# Designing a minibinder for rice Expansin-B9

A tryptophan, contacted by both helices of a 67-residue starting minibinder, marks this site on the expansin-like CBD domain of rice Expansin-B9. All structures and outcomes here are computed predictions, not laboratory measurements.

Target: NYLAVLVKFVADDGDVIQMDLQEAGLPAWRPMKLSWGAIWRMDTATPLKAPFSIRVTTESGKSLIAKDVIPVNWMPDAIYVS

Starting binder: SAVRARYLKLKKEMNEVDAAKKARGEGLNEMTVMATGGDGNPPSEEEEIASMIKLIEAYIAREKAKQ

Modelled complex:
């Protein structure tokens, strides 16, 4: 199993320095690994359970949370307001 | 490589689309999350980038259709 995300801001809040994933019904935020070209990924031995929330940390140190932004049916494009 | 070059070109196009949205005052607080994944083995870097290319193309097409 794996999940990879590319995150884009319309307002251009600077580079993403950290990304964390939260699975459905779990309190833990698991760090994702930077891949290439601003793509972040998580590889797991076990299935990842949607919906997923994303926590993005930018260069300023500000963190933004998109709760349940990736739905149960795994939409390839998701837009949220933080 | 060729896949990396195409990805960068498409990111530039996506940035232009977002700049137009910003100029119209649209989506200023929005974060777009483009996600791919699956049950299988982890993809190679090229496969991962190719998946993101398709998502960027879809985003650009969707945004242009709104105009």
């Amino acid at each position: 199993n794996y999940l990879a995300v590319l995150v884009k801001f319309v307002a251009d809040d600077g580079d993403v320095i950290q990304m964390d994933l939260q699975e459905a019904g779990l309190p833990a935020w698991r760090p994702m690994k930077l891949s290439w070209g601003a793509i972040w990924r998580m590889d797991t031995a076990t299935p990842l359970k949607a919906p997923f929330s994303i926590r993005v940390t930018t260069e300023s140190g500000k963190s933004l949370i998109a709760k349940d932004v990736i739905p149960v049916n795994w939409m390839p494009d998701a837009i949220y307001v933080s | 490589s060729a896949v990396r070059a195409r990805y960068l070109k498409l990111k530039k196009e996506m940035n232009e689309v977002d700049a137009a949205k910003k100029a119209r005052g649209e989506g200023l607080n929005e974060m777009t999350v483009m996600a791919t994944g699956g049950d299988g083995n982890p993809p190679s870097e090229e496969e991962e980038i190719a998946s993101m290319i398709k998502l960027i193309e879809a985003y650009i097409a969707r945004e242009k259709a709104k105009q």

Each design makes substitutions in the template, the best binder so far.

## M34F+G40E

Q: Binder M34 rests on target L6, and binder G40 makes a backbone hydrogen bond to target N1. What does M34F+G40E do?

A: Predicted affinity rises slightly, and both substitutions enter the template. F34 keeps target L6 and adds K8 and I79, while E40 has no lasting contact. The ring's wider reach may help, though neither change is isolated.

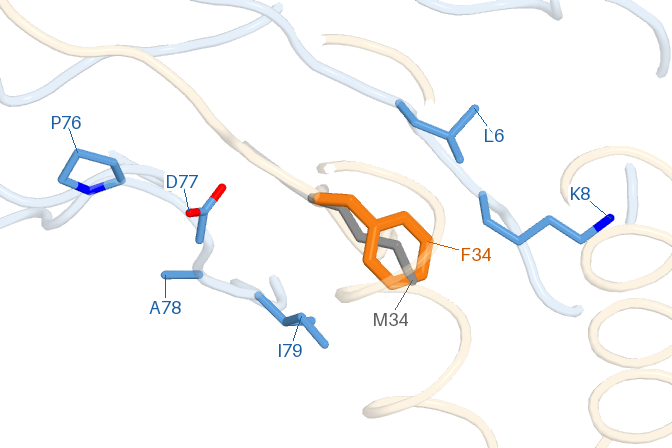
M34F, with the old side chain gray, the new one orange, and target residues including L6, K8 and I79 blue. The close-ups each come from a single predicted structure, whose polar contacts are dashed; the text follows the consensus of the predictions, so the two can differ.

## F34W+L55F

Q: Binder F34 touches target L6, K8 and I79, and binder L55 touches target D77, A78 and I79. How does F34W+L55F fare?

A: The pair is expected to reduce affinity, so the template stays. W34 hydrogen-bonds to target D77, and both new rings meet target L6 and I79. Their combined bulk may displace the binder's first helix, which loses contacts with target W36 and G37.

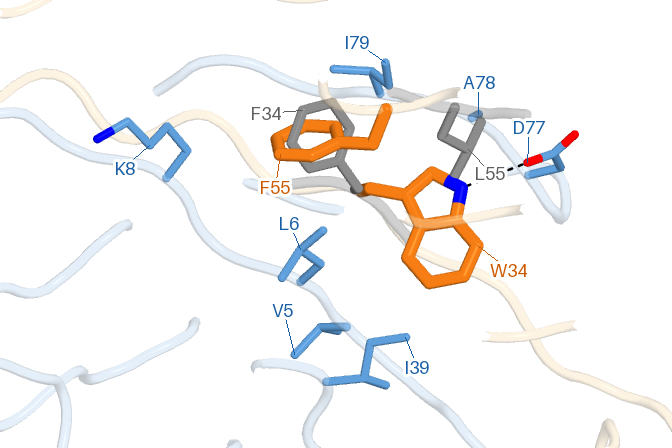
F34W+L55F beside target L6, K8, D77 and I79.

## G38Q+E48W

Q: Binder G38 pairs with target Y2's backbone. Binder E48 hydrogen-bonds to target Y2 and S35 and forms a salt bridge with R41. What follows from G38Q+E48W?

A: Predicted affinity falls, and neither is kept. Q38 preserves the backbone bond, but W48 merely leans on target Y2 and A4. Losing glutamate's polar network is the likeliest cause, though Q38 may contribute.

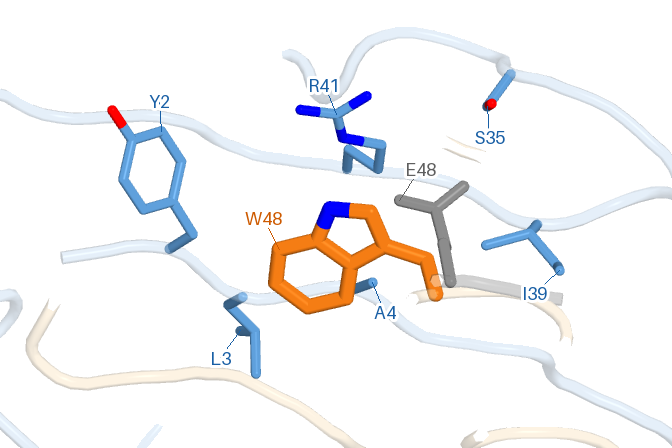
E48W near target Y2, A4, S35 and R41.

## M31I

Q: Binder M31 nestles among target V7, F9, V56, L64 and A66. What does M31I change?

A: Predicted affinity holds about level, and M31 stays. Isoleucine loses target V7 and V56 but retains the other three, apparently enough nonpolar contact for this patch.

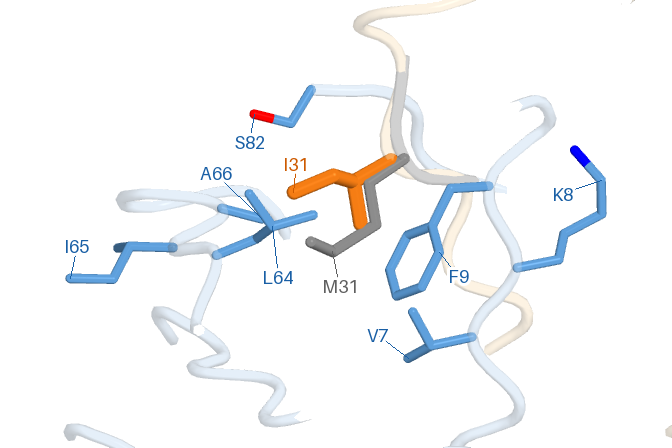
M31I among target V7, F9, L64 and A66.

## R4K

Q: Binder R4, in the first helix, lies against target W36. How does R4K compare?

A: Binding is about as likely, by the model, and the template keeps R4. Lysine also meets target W36; either long, positive side chain probably suits the aromatic ring.

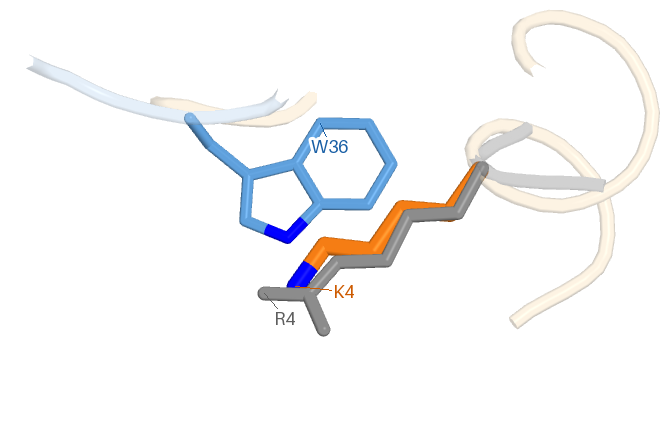
R4K beside target W36.

## A35V+D39P

Q: In the binder's strand, A35 touches target Y80 and makes backbone bonds to D77 and A78. Binder loop residue D39 grazes target N1. What about A35V+D39P?

A: This design is expected to enhance affinity and becomes the template. V35 keeps alanine's contacts and adds target I70 and W74, while P39 only skims target N1 and Y2. Fuller hydrophobic packing is a plausible reason, but this design alone cannot divide the credit.

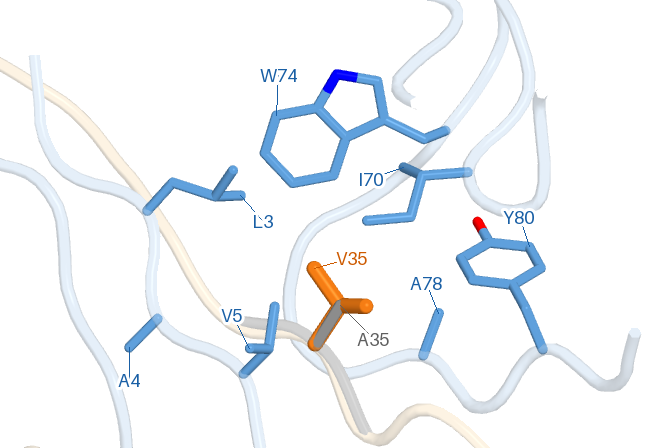
A35V facing target I70, W74 and Y80.

## V35A

Q: Binder V35 contacts target I70, W74 and Y80. What happens with V35A, leaving binder P39 in place?

A: Predicted affinity falls, so V35 remains. Alanine retains the backbone bonds but cannot reach target I70 or W74. This isolates a benefit from valine, whose two extra methyl groups probably fill a nonpolar hollow.

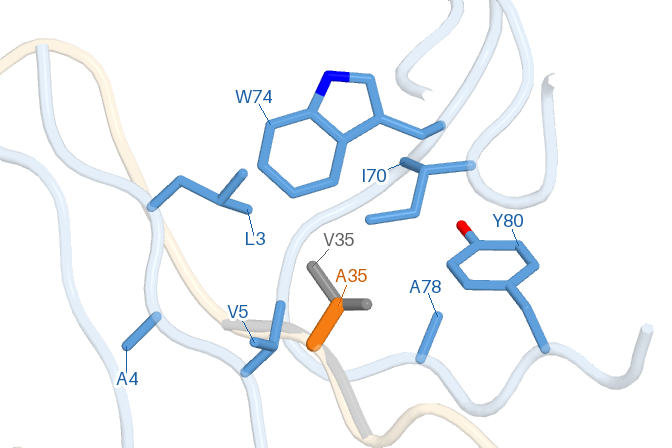
V35A facing target I70, W74 and Y80.

## Y7F+I49V

Q: Binder Y7 touches target W36, G37 and I39, hydrogen-bonding to G37's backbone. Binder I49 also meets target W36. What does Y7F+I49V bring?

A: The design is slightly less likely to bind, by the model, and is set aside. Both residues still touch target W36, and F7 adds target L6 but loses the hydrogen bond. The missing hydroxyl, the smaller valine or both could be responsible.

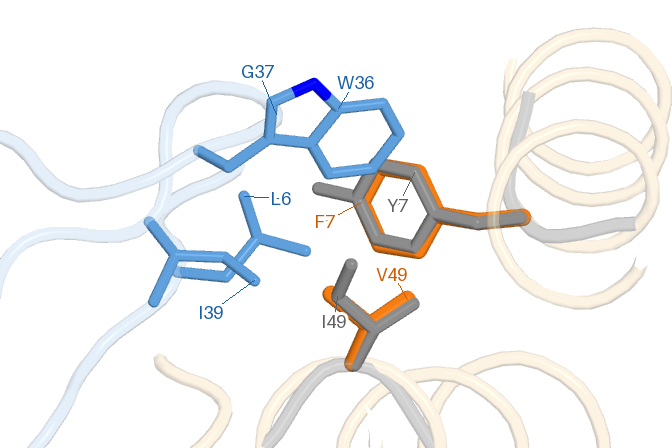
Y7F+I49V around target L6, W36, G37 and I39.

## R4K with V35 and P39

Q: Binder R4 still rests on target W36. How does R4K fare in the updated template?

A: Predicted affinity is essentially unchanged, and R4 stays. K4 maintains the contact, again suggesting that the two are interchangeable here.

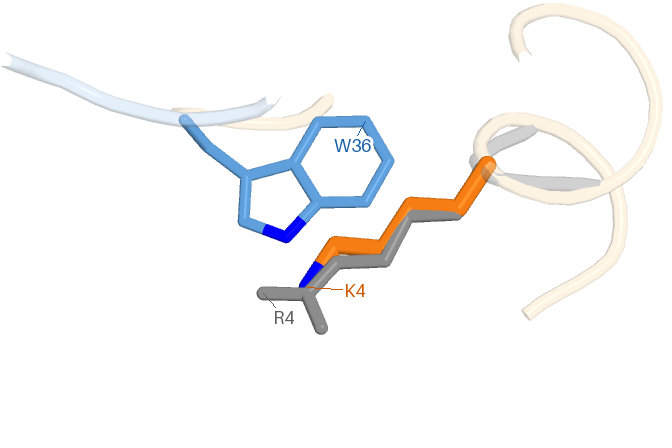
R4K next to target W36.

## K11Q+Y59I

Q: Binder K11 brushes target L6, G37 and A38, while binder Y59 hydrogen-bonds to target K8. What is the effect of K11Q+Y59I?

A: Expected affinity hardly moves, and the template stands. Q11 remains peripheral, and I59 trades target K8 for I79. That nonpolar contact may offset the lost bond.

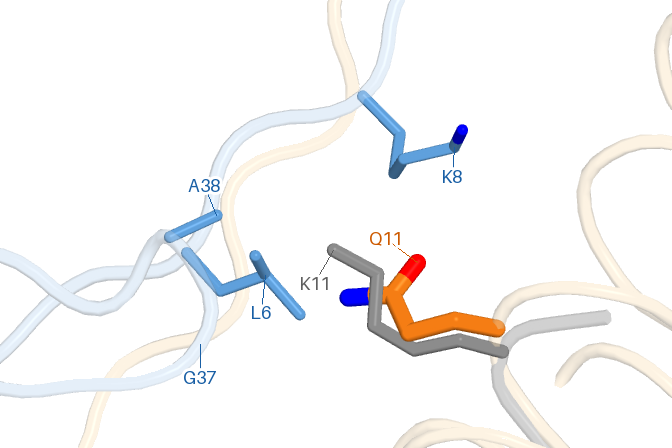
K11Q near target L6, K8, G37 and A38.

## M52F

Q: From the second helix, binder M52 covers target A4, V5, L6 and I39. What does M52F do?

A: Predicted affinity rises, and F52 joins the template. It touches the same four residues, so the gain may come from a broader, less flexible side chain fitting this hydrophobic surface more snugly.

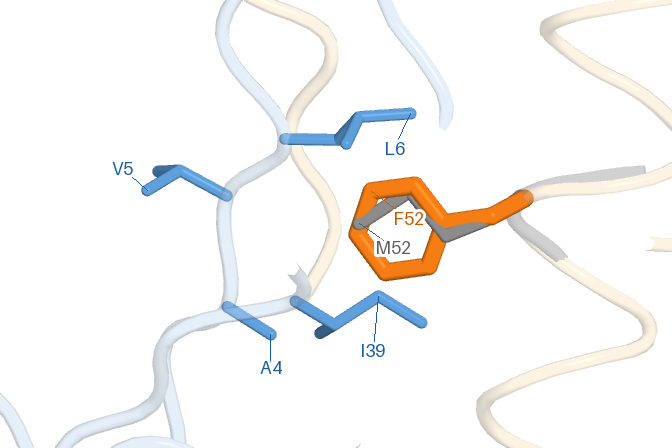
M52F over target A4, V5, L6 and I39.

## N15Y+F52Y

Q: Binder N15 has no persistent partner in this template, and binder F52 covers target A4, V5, L6 and I39. How does N15Y+F52Y perform?

A: Predicted affinity falls sharply, and both are dropped. Y15 finds no stable contact either, while Y52 hydrogen-bonds to the target backbone at A4 and V5. Burying a hydroxyl there may cost more than those bonds repay, although Y15 could share the blame.

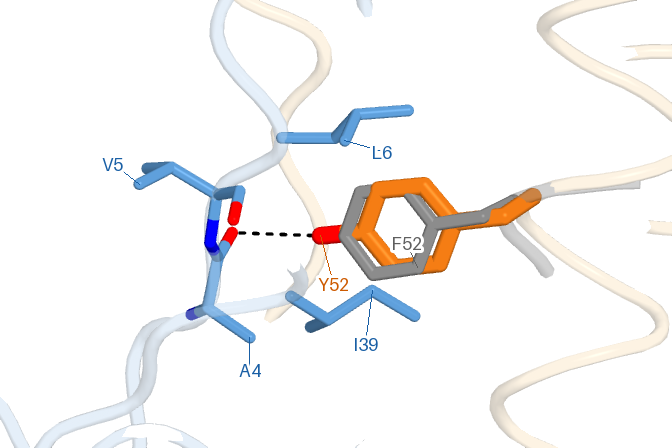
F52Y over target A4, V5, L6 and I39.

## L28Y+M31E

Q: Binder loop residue L28 lightly touches target V10 and A11, and binder M31 occupies the patch around target F9. What comes of L28Y+M31E?

A: Binding is less likely, by the model, so the template is unchanged. Y28 only grazes target V10, and E31 loses target V7, V56 and A66. Since isoleucine is tolerated with reduced contact, a charge in nonpolar surroundings is the more plausible problem.

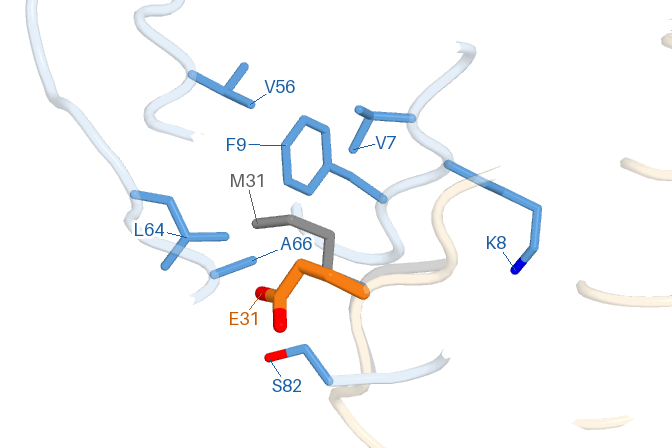
M31E among target V7, F9, V56, L64 and A66.

## M14D+G27F

Q: Binder M14 lies along target K8, and binder G27 just reaches target V10. Where does M14D+G27F lead?

A: Modelled affinity stays about the same, and neither is adopted. D14 forms a salt bridge with target K8, and F27 meets target F9 and V10. Binder Y7 meanwhile loses target G37 and I39, perhaps cancelling those gains.

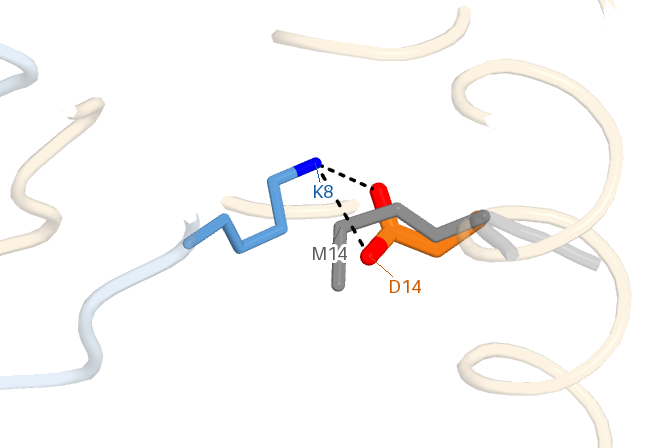
M14D beside target K8.

## Y59R

Q: In the second helix, binder Y59 leans on and hydrogen-bonds to target K8. What about Y59R?

A: The substitution is expected to enhance affinity and is kept. R59 only brushes target K8, V10 and I79, while binder E30 gains a backbone bond to target V10. These contacts do not clearly explain the result.

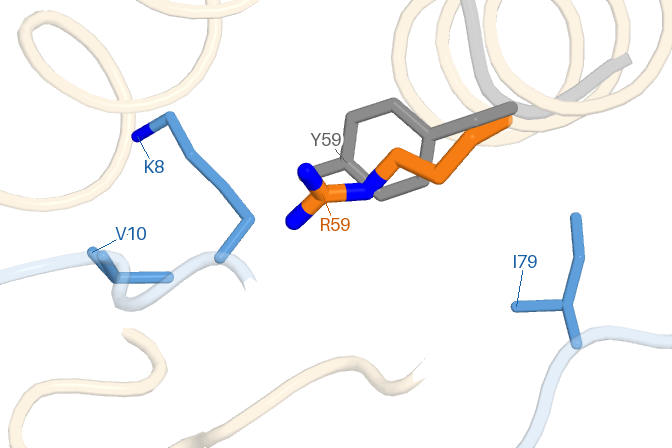
Y59R near target K8, V10 and I79.

## What this target wants

The best design carries M34F+A35V+D39P+G40E+M52F+Y59R. By the model, it is far more likely to bind than the starting binder, and its interface is predicted with confidence.

Final binder: SAVRARYLKLKKEMNEVDAAKKARGEGLNEMTVFVTGGPENPPSEEEEIASFIKLIEARIAREKAKQ

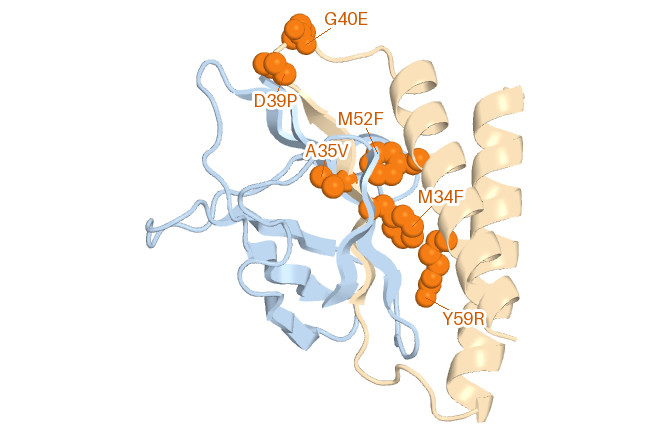
The final complex, with the target pale blue, the binder pale orange, and side chains that differ from the start as orange spheres.

The predictions favor a binder strand whose backbone pairs with two target stretches, Y2 to K8 and D77 to S82. Hydrophobic side chains build on this: methionine or isoleucine at binder position 31, valine at 35 against target I70 and W74, and phenylalanine at 52 over target L6 and I39. Phenylalanine also suits binder position 34, though its benefit is not isolated.

Around that core, they favor keeping binder E48 opposite target R41, binder Y7 beside target G37, and arginine or lysine at binder position 4 against target W36. Arginine is preferred at binder position 59, for unclear reasons.

Judging from paired substitutions, the changes to avoid are a hydroxyl at binder position 52, a negative charge at 31, tryptophan at 48, and extra bulk at 34 and 55 together.